Nanobody design against an archaeal heavy-metal-associated domain

The target is a heavy-metal-associated domain-containing protein from Archaea.

Target sequence, possibly one domain of the protein: MVDRTYTMHIGGMTCDGCSGRVSSVLLSTPGIIEAKISHNSNSGVIVAHESFSSREIIKIIQSTGYEANEK

Starting nanobody, numbered sequentially along the chain: QVQLQESGGGLVQAGGSLRLSCAASGGTSSIRLAAWFRQAPGKAREFAAGINLIDGRTDYEDSVKGRFTISRDNAKNTMYLQMNSLKPEDTAVYYCAATETLRRYIPTSESKYDYWGKGTQVTVSS

Computed backbone of the complex, before any changes:
């Protein structure tokens, strides 16, 4: 299995609870392995199976109510 | 910045019990996984117990399973290691460790933990 690292800008998170929710939603998705989400830096580093596209990860993050785009 | 401080170490007779505490300060609600590691004299530091702070799932090294219980008190930003039925081979410096990275598993490798306490000595006399 080959994993890839995706680095995202994530806007609108104001607290650790917000970043925790984004992390949990990402990790509920099969094929996403790790998530480090920081509201302080408006960013996320996600490790996922190579078959994921950046757009798929962006959509998952957007489903939690926050803006997302690839860095 | 997250800071971790262990307490509760000491000298205890074999068969006894001890509870370690790990108090966290700083950005503590950003912590996702936490663990206790221990280092016996002359040995490498090894995983003892870990907890997922989001869902409460726990994992234990085989030699402590059934004797040690990791737990948390979110209101106090503190995690605990209850150690029962202590044996001389449990003698070690115990370290608490934490990471902001959420994973499906509780890592047993030191390299996966971002923050570390200074350690507390546990000595179990025979």
């Amino acid at each position: 299995m080959v994993d890839r690292t995706y680095t995202m800008h994530i806007g609108g998170m104001t607290c650790d609870g917000c970043s925790g929710r984004v992390s949990s939603v990402l990790l509920s998705t099969p094929g996403i392995i790790e998530a480090k989400i920081s509201h302080n830096s408006n960013s996320g580093v996600i490790v996922a199976h190579e078959s994921f596209s950046s757009r798929e990860i962006i959509k998952i993050i957007q489903s939690t109510g926050y803006e997302a785009n690839e860095k | 910045q997250v800071q971790l401080q262990e307490s509760g170490g000491g000298l205890v007779q074999a068969g006894g019990s001890l509870r370690l505490s790990c108090a966290a300060s700083g950005g503590t609600s950003s912590i996702r996984l936490a663990a206790w590691f221990r280092q016996a004299p002359g040995k490498a530091r090894e995983f003892a117990a870990g907890i997922n702070l989001i869902d409460g799932r726990t994992d234990y090294e085989d030699s402590v399973k059934g004797r040690f219980t990791i737990s948390r008190d979110n209101a106090k930003n503190t995690m605990y290691l209850q150690m029962n039925s202590l044996k001389p081979e449990d003698t070690a410096v115990y370290y608490c460790a934490a990471t902001e990275t959420l994973r499906r598993y509780i890592p047993t490798s030191e390299s996966k933990y971002d923050y570390w306490g200074k350690g507390t000595q546990v000595t179990v006399s025979s």

All structures and effects described here come from computational prediction, not measurement, and real binding may differ.

1. Methionine in place of Ile54, in the binder's CDR2, is predicted to strengthen binding. Isoleucine only grazes target Ser24, whereas methionine settles against Gly20, a turn away on the same helix. Glycine has no side chain and leaves the helix surface open, so the longer, more flexible methionine probably reaches a patch that the branched isoleucine cannot cover. This design becomes the baseline.

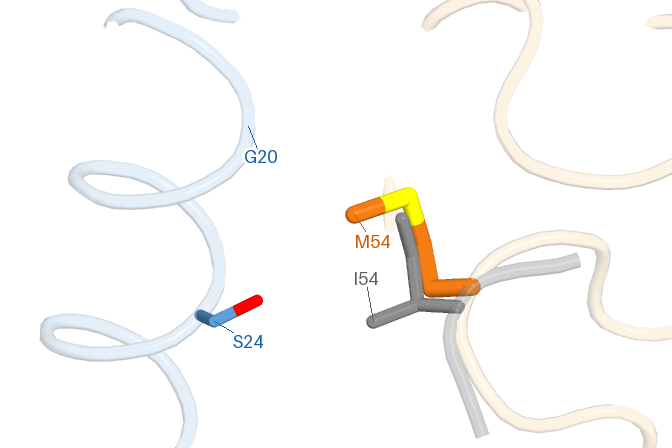
Methionine in place of binder Ile54 near target Gly20 and Ser24, with the old side chain in gray, the new one in orange and target residues in blue. These views use one predicted model apiece and draw its polar contacts as dashes; a bond that most other predictions lack is treated as absent in the text.

2. With alanine in place of Arg32, in CDR1, predicted binding is much weaker. In the baseline, the arginine hydrogen-bonds to Ser19 on the target helix. Alanine has neither the reach nor a side-chain donor for that bond, and the model can no longer place the nanobody reliably. The arginine therefore seems to be an anchor for this side of the interface, and it stays.

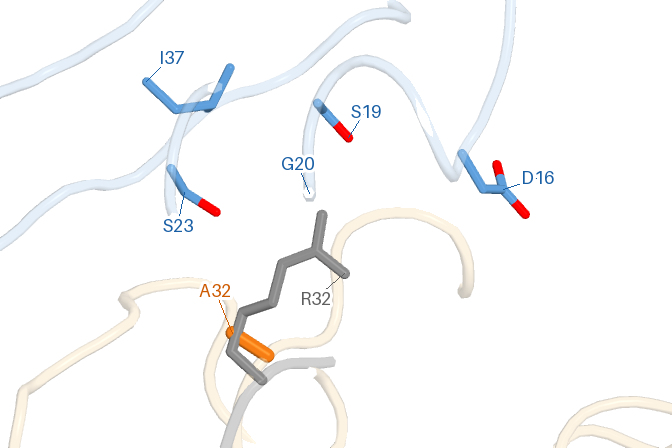
Alanine in place of binder Arg32, with target Asp16, Ser19, Gly20, Ser23 and Ile37.

3. Leucine in place of Arg104, in CDR3, is predicted to weaken binding. The arginine hydrogen-bonds to the backbone of target Leu27, Thr29 and Ile32, where the helix ends and turns into a loop. Such places tend to expose carbonyl oxygens, which suit the positive charge and spread of donors on a guanidinium group. Leucine offers them only hydrocarbon, and the position of the binder becomes uncertain. The baseline keeps Arg104.

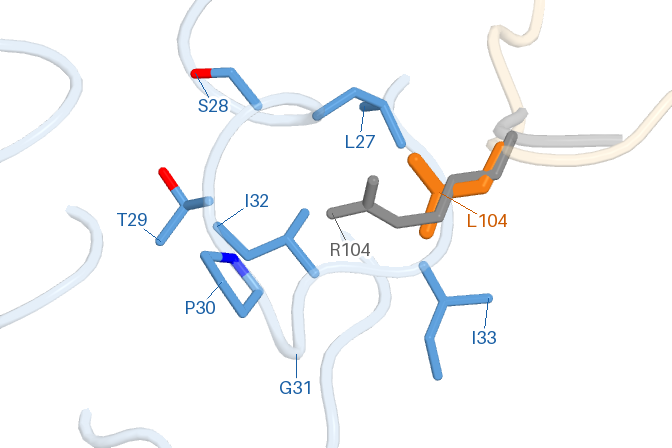
Leucine in place of binder Arg104, beside the target stretch from Leu27 to Ile33.

4. Glutamate in place of Leu33, in CDR1, is predicted to improve binding. Neither side chain makes a lasting contact with the target. Elsewhere, binder Thr101 stops resting against target Glu34, but that loss offers no obvious reason for a gain. The effect may be indirect, perhaps through the way the binder's own loops sit against one another. Glu33 joins Met54 in the baseline.

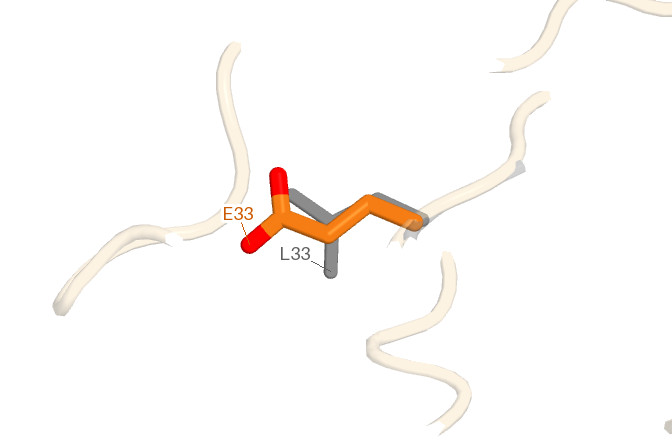
Glutamate in place of binder Leu33, with no target residue near enough to be drawn.

5. With asparagine in place of Arg104, the modelled interaction gets much weaker. In the current baseline, the arginine bonds to the backbone of target Leu27, Thr29 and Ile32, and also lies against target Ile33, with which it shares a main-chain hydrogen bond. The asparagine design has no dependable binding arrangement. Its amide can donate hydrogen bonds, but it is short and neutral, which suggests that polarity alone cannot satisfy this loop. The change is dropped.

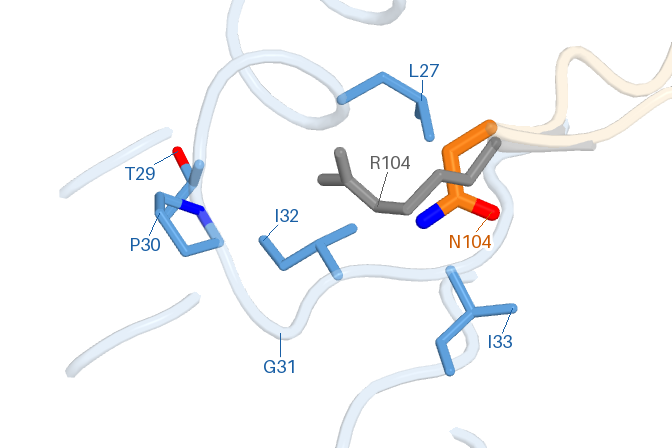
Asparagine in place of binder Arg104, with target Leu27 and Thr29 through Ile33.

6. Alanine in place of Leu102, in CDR3, reduces predicted binding. Leucine does two things here: its side chain lies against Ser23 and Leu27 on the target helix, and its main chain hydrogen-bonds to that of Ala35 on the neighboring strand. Alanine keeps the main-chain bond but loses the contact with the helix. The cost most likely comes from giving up that buried nonpolar surface, and Leu102 is retained.

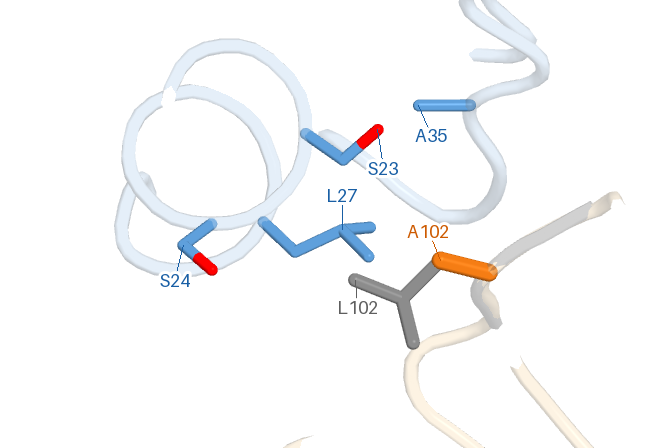
Alanine in place of binder Leu102, with target Ser23, Ser24, Leu27 and Ala35.

7. The design with glutamate in place of Thr101, in CDR3, is predicted to bind far worse. Threonine rests against Lys36 on the target strand. An acid might seem a natural partner for that lysine, yet the model finds no convincing placement for the complex. Target Glu34 lies on the same face of the strand and may repel the new charge, or the longer side chain may not fit where the compact threonine does. The baseline is unchanged.

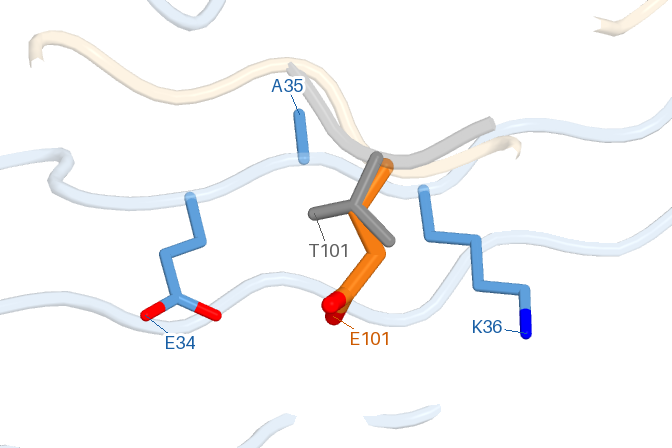
Glutamate in place of binder Thr101, with target Glu34, Ala35 and Lys36.

8. Histidine in place of Arg104 is predicted to weaken binding sharply. The arginine's bonds to the target loop backbone and its contacts with Ile33 give way to a complex too uncertain to interpret. Histidine has nitrogen donors, but its ring is shorter than arginine and mostly uncharged at neutral pH. It probably cannot span the backbone oxygens from Leu27 to Ile32, and the arginine remains.

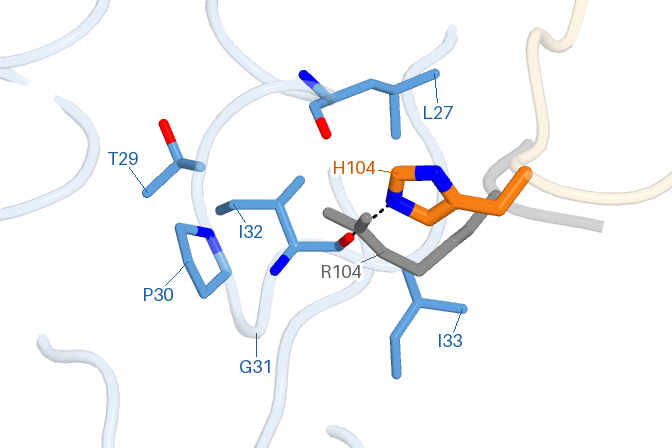
Histidine in place of binder Arg104, with target Leu27 and Thr29 through Ile33.

9. With asparagine in place of Met54, predicted binding is essentially unchanged. Methionine's contact with target Gly20 is exchanged for a hydrogen bond from asparagine to target Ser24. This face of the helix appears to accept either a flexible nonpolar chain over the glycine or a small polar group paired with the serine. With no clear gain from the exchange, the baseline keeps Met54.

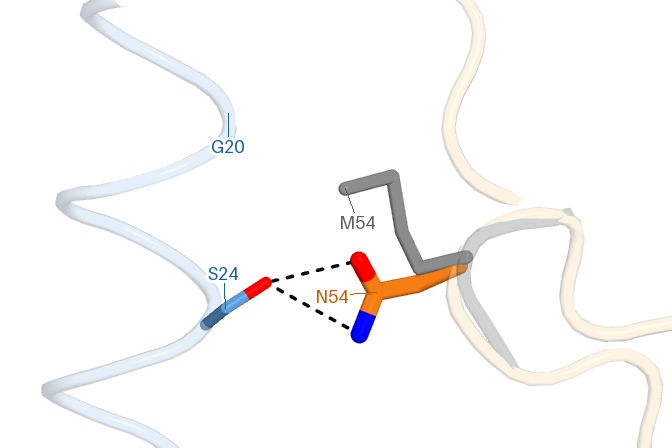
Asparagine in place of binder Met54, with target Gly20 and Ser24.

10. Threonine in place of Lys112, in CDR3, makes the modelled interaction weaker. The lysine only just reaches target Glu34, and threonine makes no sustained contact with the target at all. Binder Thr101 comes back against Glu34, but the design still loses ground. Opposite charges attract even without close contact, so the lysine may contribute more than its light touch implies. It is kept.

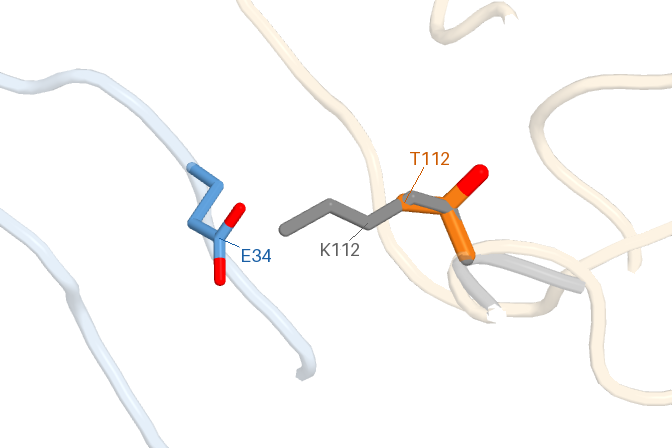
Threonine in place of binder Lys112, with target Glu34.

11. For threonine in place of Arg104, predicted binding is greatly reduced. The model no longer settles on a position for the binder, where the arginine had engaged both the loop backbone and Ile33 of the target. A hydroxyl on a short, branched side chain is presumably a poor substitute for a long arm with a charged tip. This change is not carried forward.

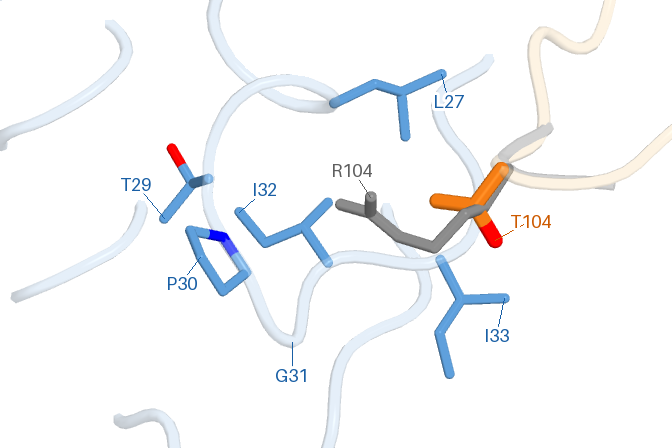
Threonine in place of binder Arg104, with target Leu27 and Thr29 through Ile33.

12. Aspartate in place of Lys112 is predicted to weaken binding. The marginal contact with target Glu34 disappears, and aspartate finds no steady partner of its own. Reversing the charge is costly, but so is neutral threonine, which points more to the loss of the lysine than to any particular repulsion from the acid. Lys112 stays in the baseline.

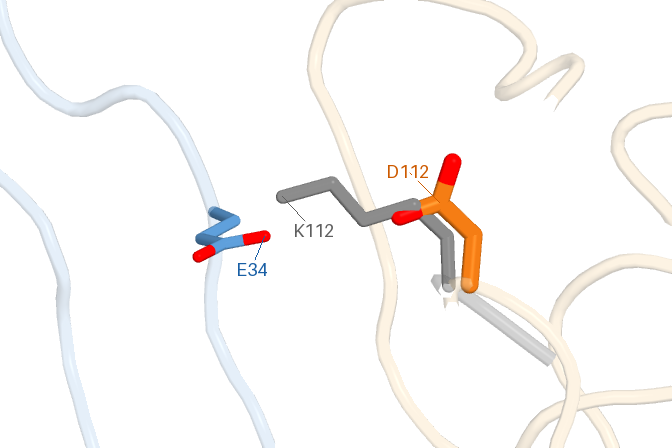
Aspartate in place of binder Lys112, with target Glu34.

13. With leucine in place of Lys112, predicted binding is far weaker. As with threonine, this position loses touch with target Glu34 while binder Thr101 gains contact with it. Threonine, aspartate and leucine all remove a positive charge near that glutamate, a plausible common cause of their losses. The contacts do not explain why leucine costs the most. The change is set aside.

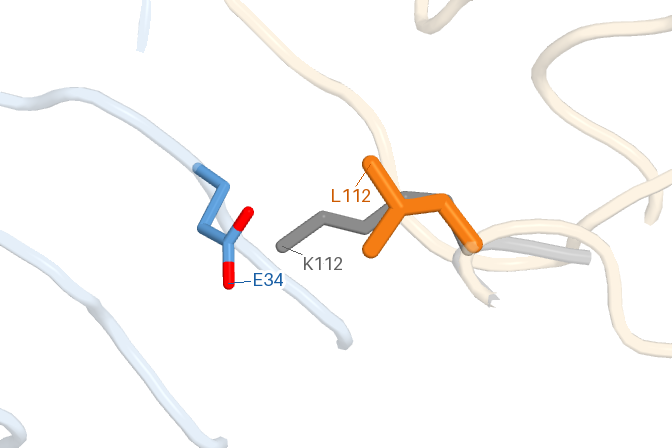
Leucine in place of binder Lys112, with target Glu34.

14. Glutamate in place of Arg103, in CDR3, is predicted to weaken binding greatly. The arginine lies along target Glu34 and forms a salt bridge with it. The change removes that pairing and would set one acid against another, and the modelled complex loses any well-defined arrangement. Together with the designs at positions 101 and 112, this suggests that the surroundings of Glu34 favor positive charge on the binder. Arg103 is retained.

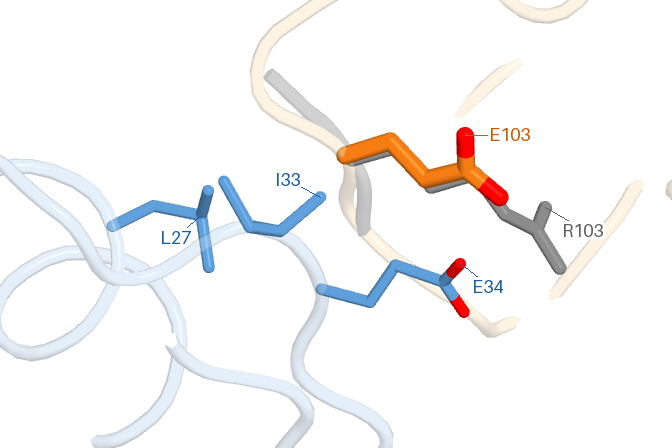
Glutamate in place of binder Arg103, with target Leu27, Ile33 and Glu34.

15. The design with alanine in place of Thr28, in CDR1, is predicted to bind better. Neither residue holds a contact with the target, so the interface gives no direct explanation. The position adjoins binder Ser29, which hydrogen-bonds to target Asp16 in the starting design, and a smaller, unbranched residue might let this part of the loop sit more comfortably. Ala28 enters the baseline alongside Glu33 and Met54.

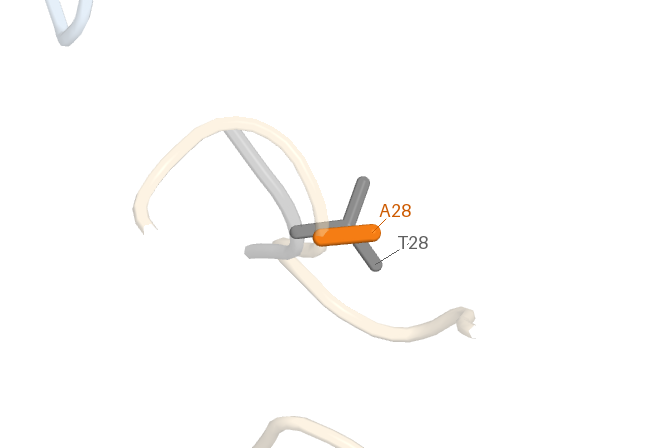
Alanine in place of binder Thr28, with no target residue close enough to appear.

16. Glutamate in place of Asp114, in CDR3, leaves predicted binding about the same. Aspartate has no regular contact with the target, while glutamate, longer by a methylene group, forms a salt bridge with target Lys36. Pairs of flexible charged side chains on a surface often yield little, since their attraction is offset by lost hydration and mobility, and that may be the case here. The baseline keeps Asp114.

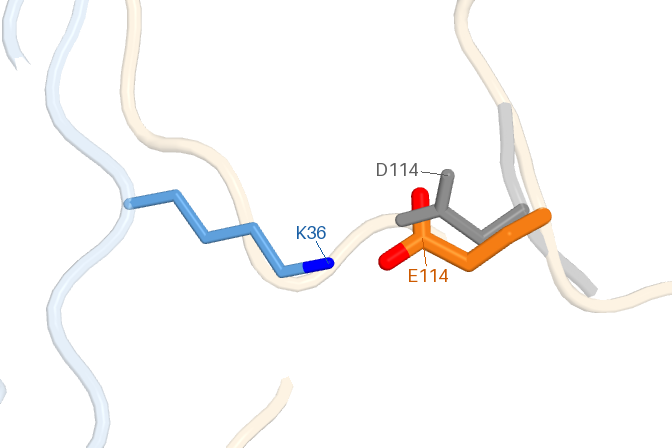
Glutamate in place of binder Asp114, with target Lys36.

17. With methionine in place of Arg104, the modelled interaction gets much weaker. Methionine preserves the main-chain bond to target Ile33 and still lies against that residue, but the hydrogen bonds to the backbone of Leu27, Thr29 and Ile32 are gone. Neighboring binder Tyr105 also loses its hydrogen bond to target Glu34. A long, flexible chain is evidently not enough, and the guanidinium group, which every replacement here lacks, is the likely essential feature. The change is dropped.

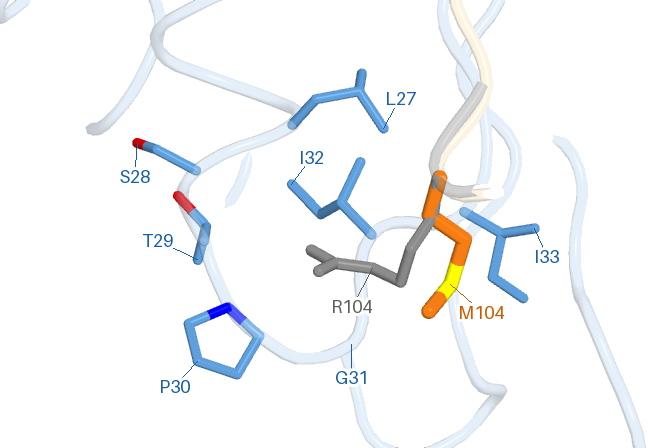
Methionine in place of binder Arg104, beside the target stretch from Leu27 to Ile33.

The best design overall is the baseline reached in design 15, with alanine in place of Thr28, glutamate in place of Leu33 and methionine in place of Ile54. It is predicted to bind far better than the starting nanobody, and its interface is modelled with confidence.

Final sequence: QVQLQESGGGLVQAGGSLRLSCAASGGASSIREAAWFRQAPGKAREFAAGINLMDGRTDYEDSVKGRFTISRDNAKNTMYLQMNSLKPEDTAVYYCAATETLRRYIPTSESKYDYWGKGTQVTVSS

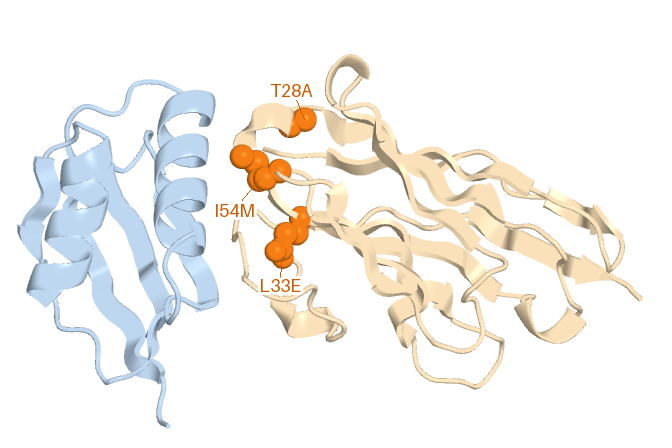
The whole final complex, with the target in pale blue, the binder in pale orange and the side chains that differ from the start as orange spheres.

Against this target, the predictions favor a binder whose CDR3 follows the strand from Ile33 to Lys36, making main-chain hydrogen bonds from positions 102 and 104. Position 104 calls for arginine to engage the backbone of target Leu27, Thr29 and Ile32, and none of the polar or nonpolar substitutes tried can replace it. Position 102 favors the nonpolar bulk of leucine against target Ser23 and Leu27. Target Glu34 is best met by positive side chains: in the final model, Arg103 and Lys112 both form salt bridges with it, while Tyr105 hydrogen-bonds to it and rests on target Ile33. At position 101, the compact, neutral threonine is preferred over glutamate beside target Lys36.

Along the target helix, the predictions favor keeping binder Arg32, which bonds to Ser19 and the backbone of Asp16. Binder Ser29 also bonds to Asp16, though it is never varied. Position 54 does about equally well with methionine over Gly20 or asparagine paired with Ser24. Away from direct contact, Ala28 and Glu33 in the binder each improve predicted binding for reasons the contacts leave open. The changes to avoid are replacing Arg104 or Lys112, trimming Arg32 or Leu102 to alanine, and putting an acid at position 101 or 103, while an extra salt bridge from position 114 to target Lys36 brings no clear predicted gain.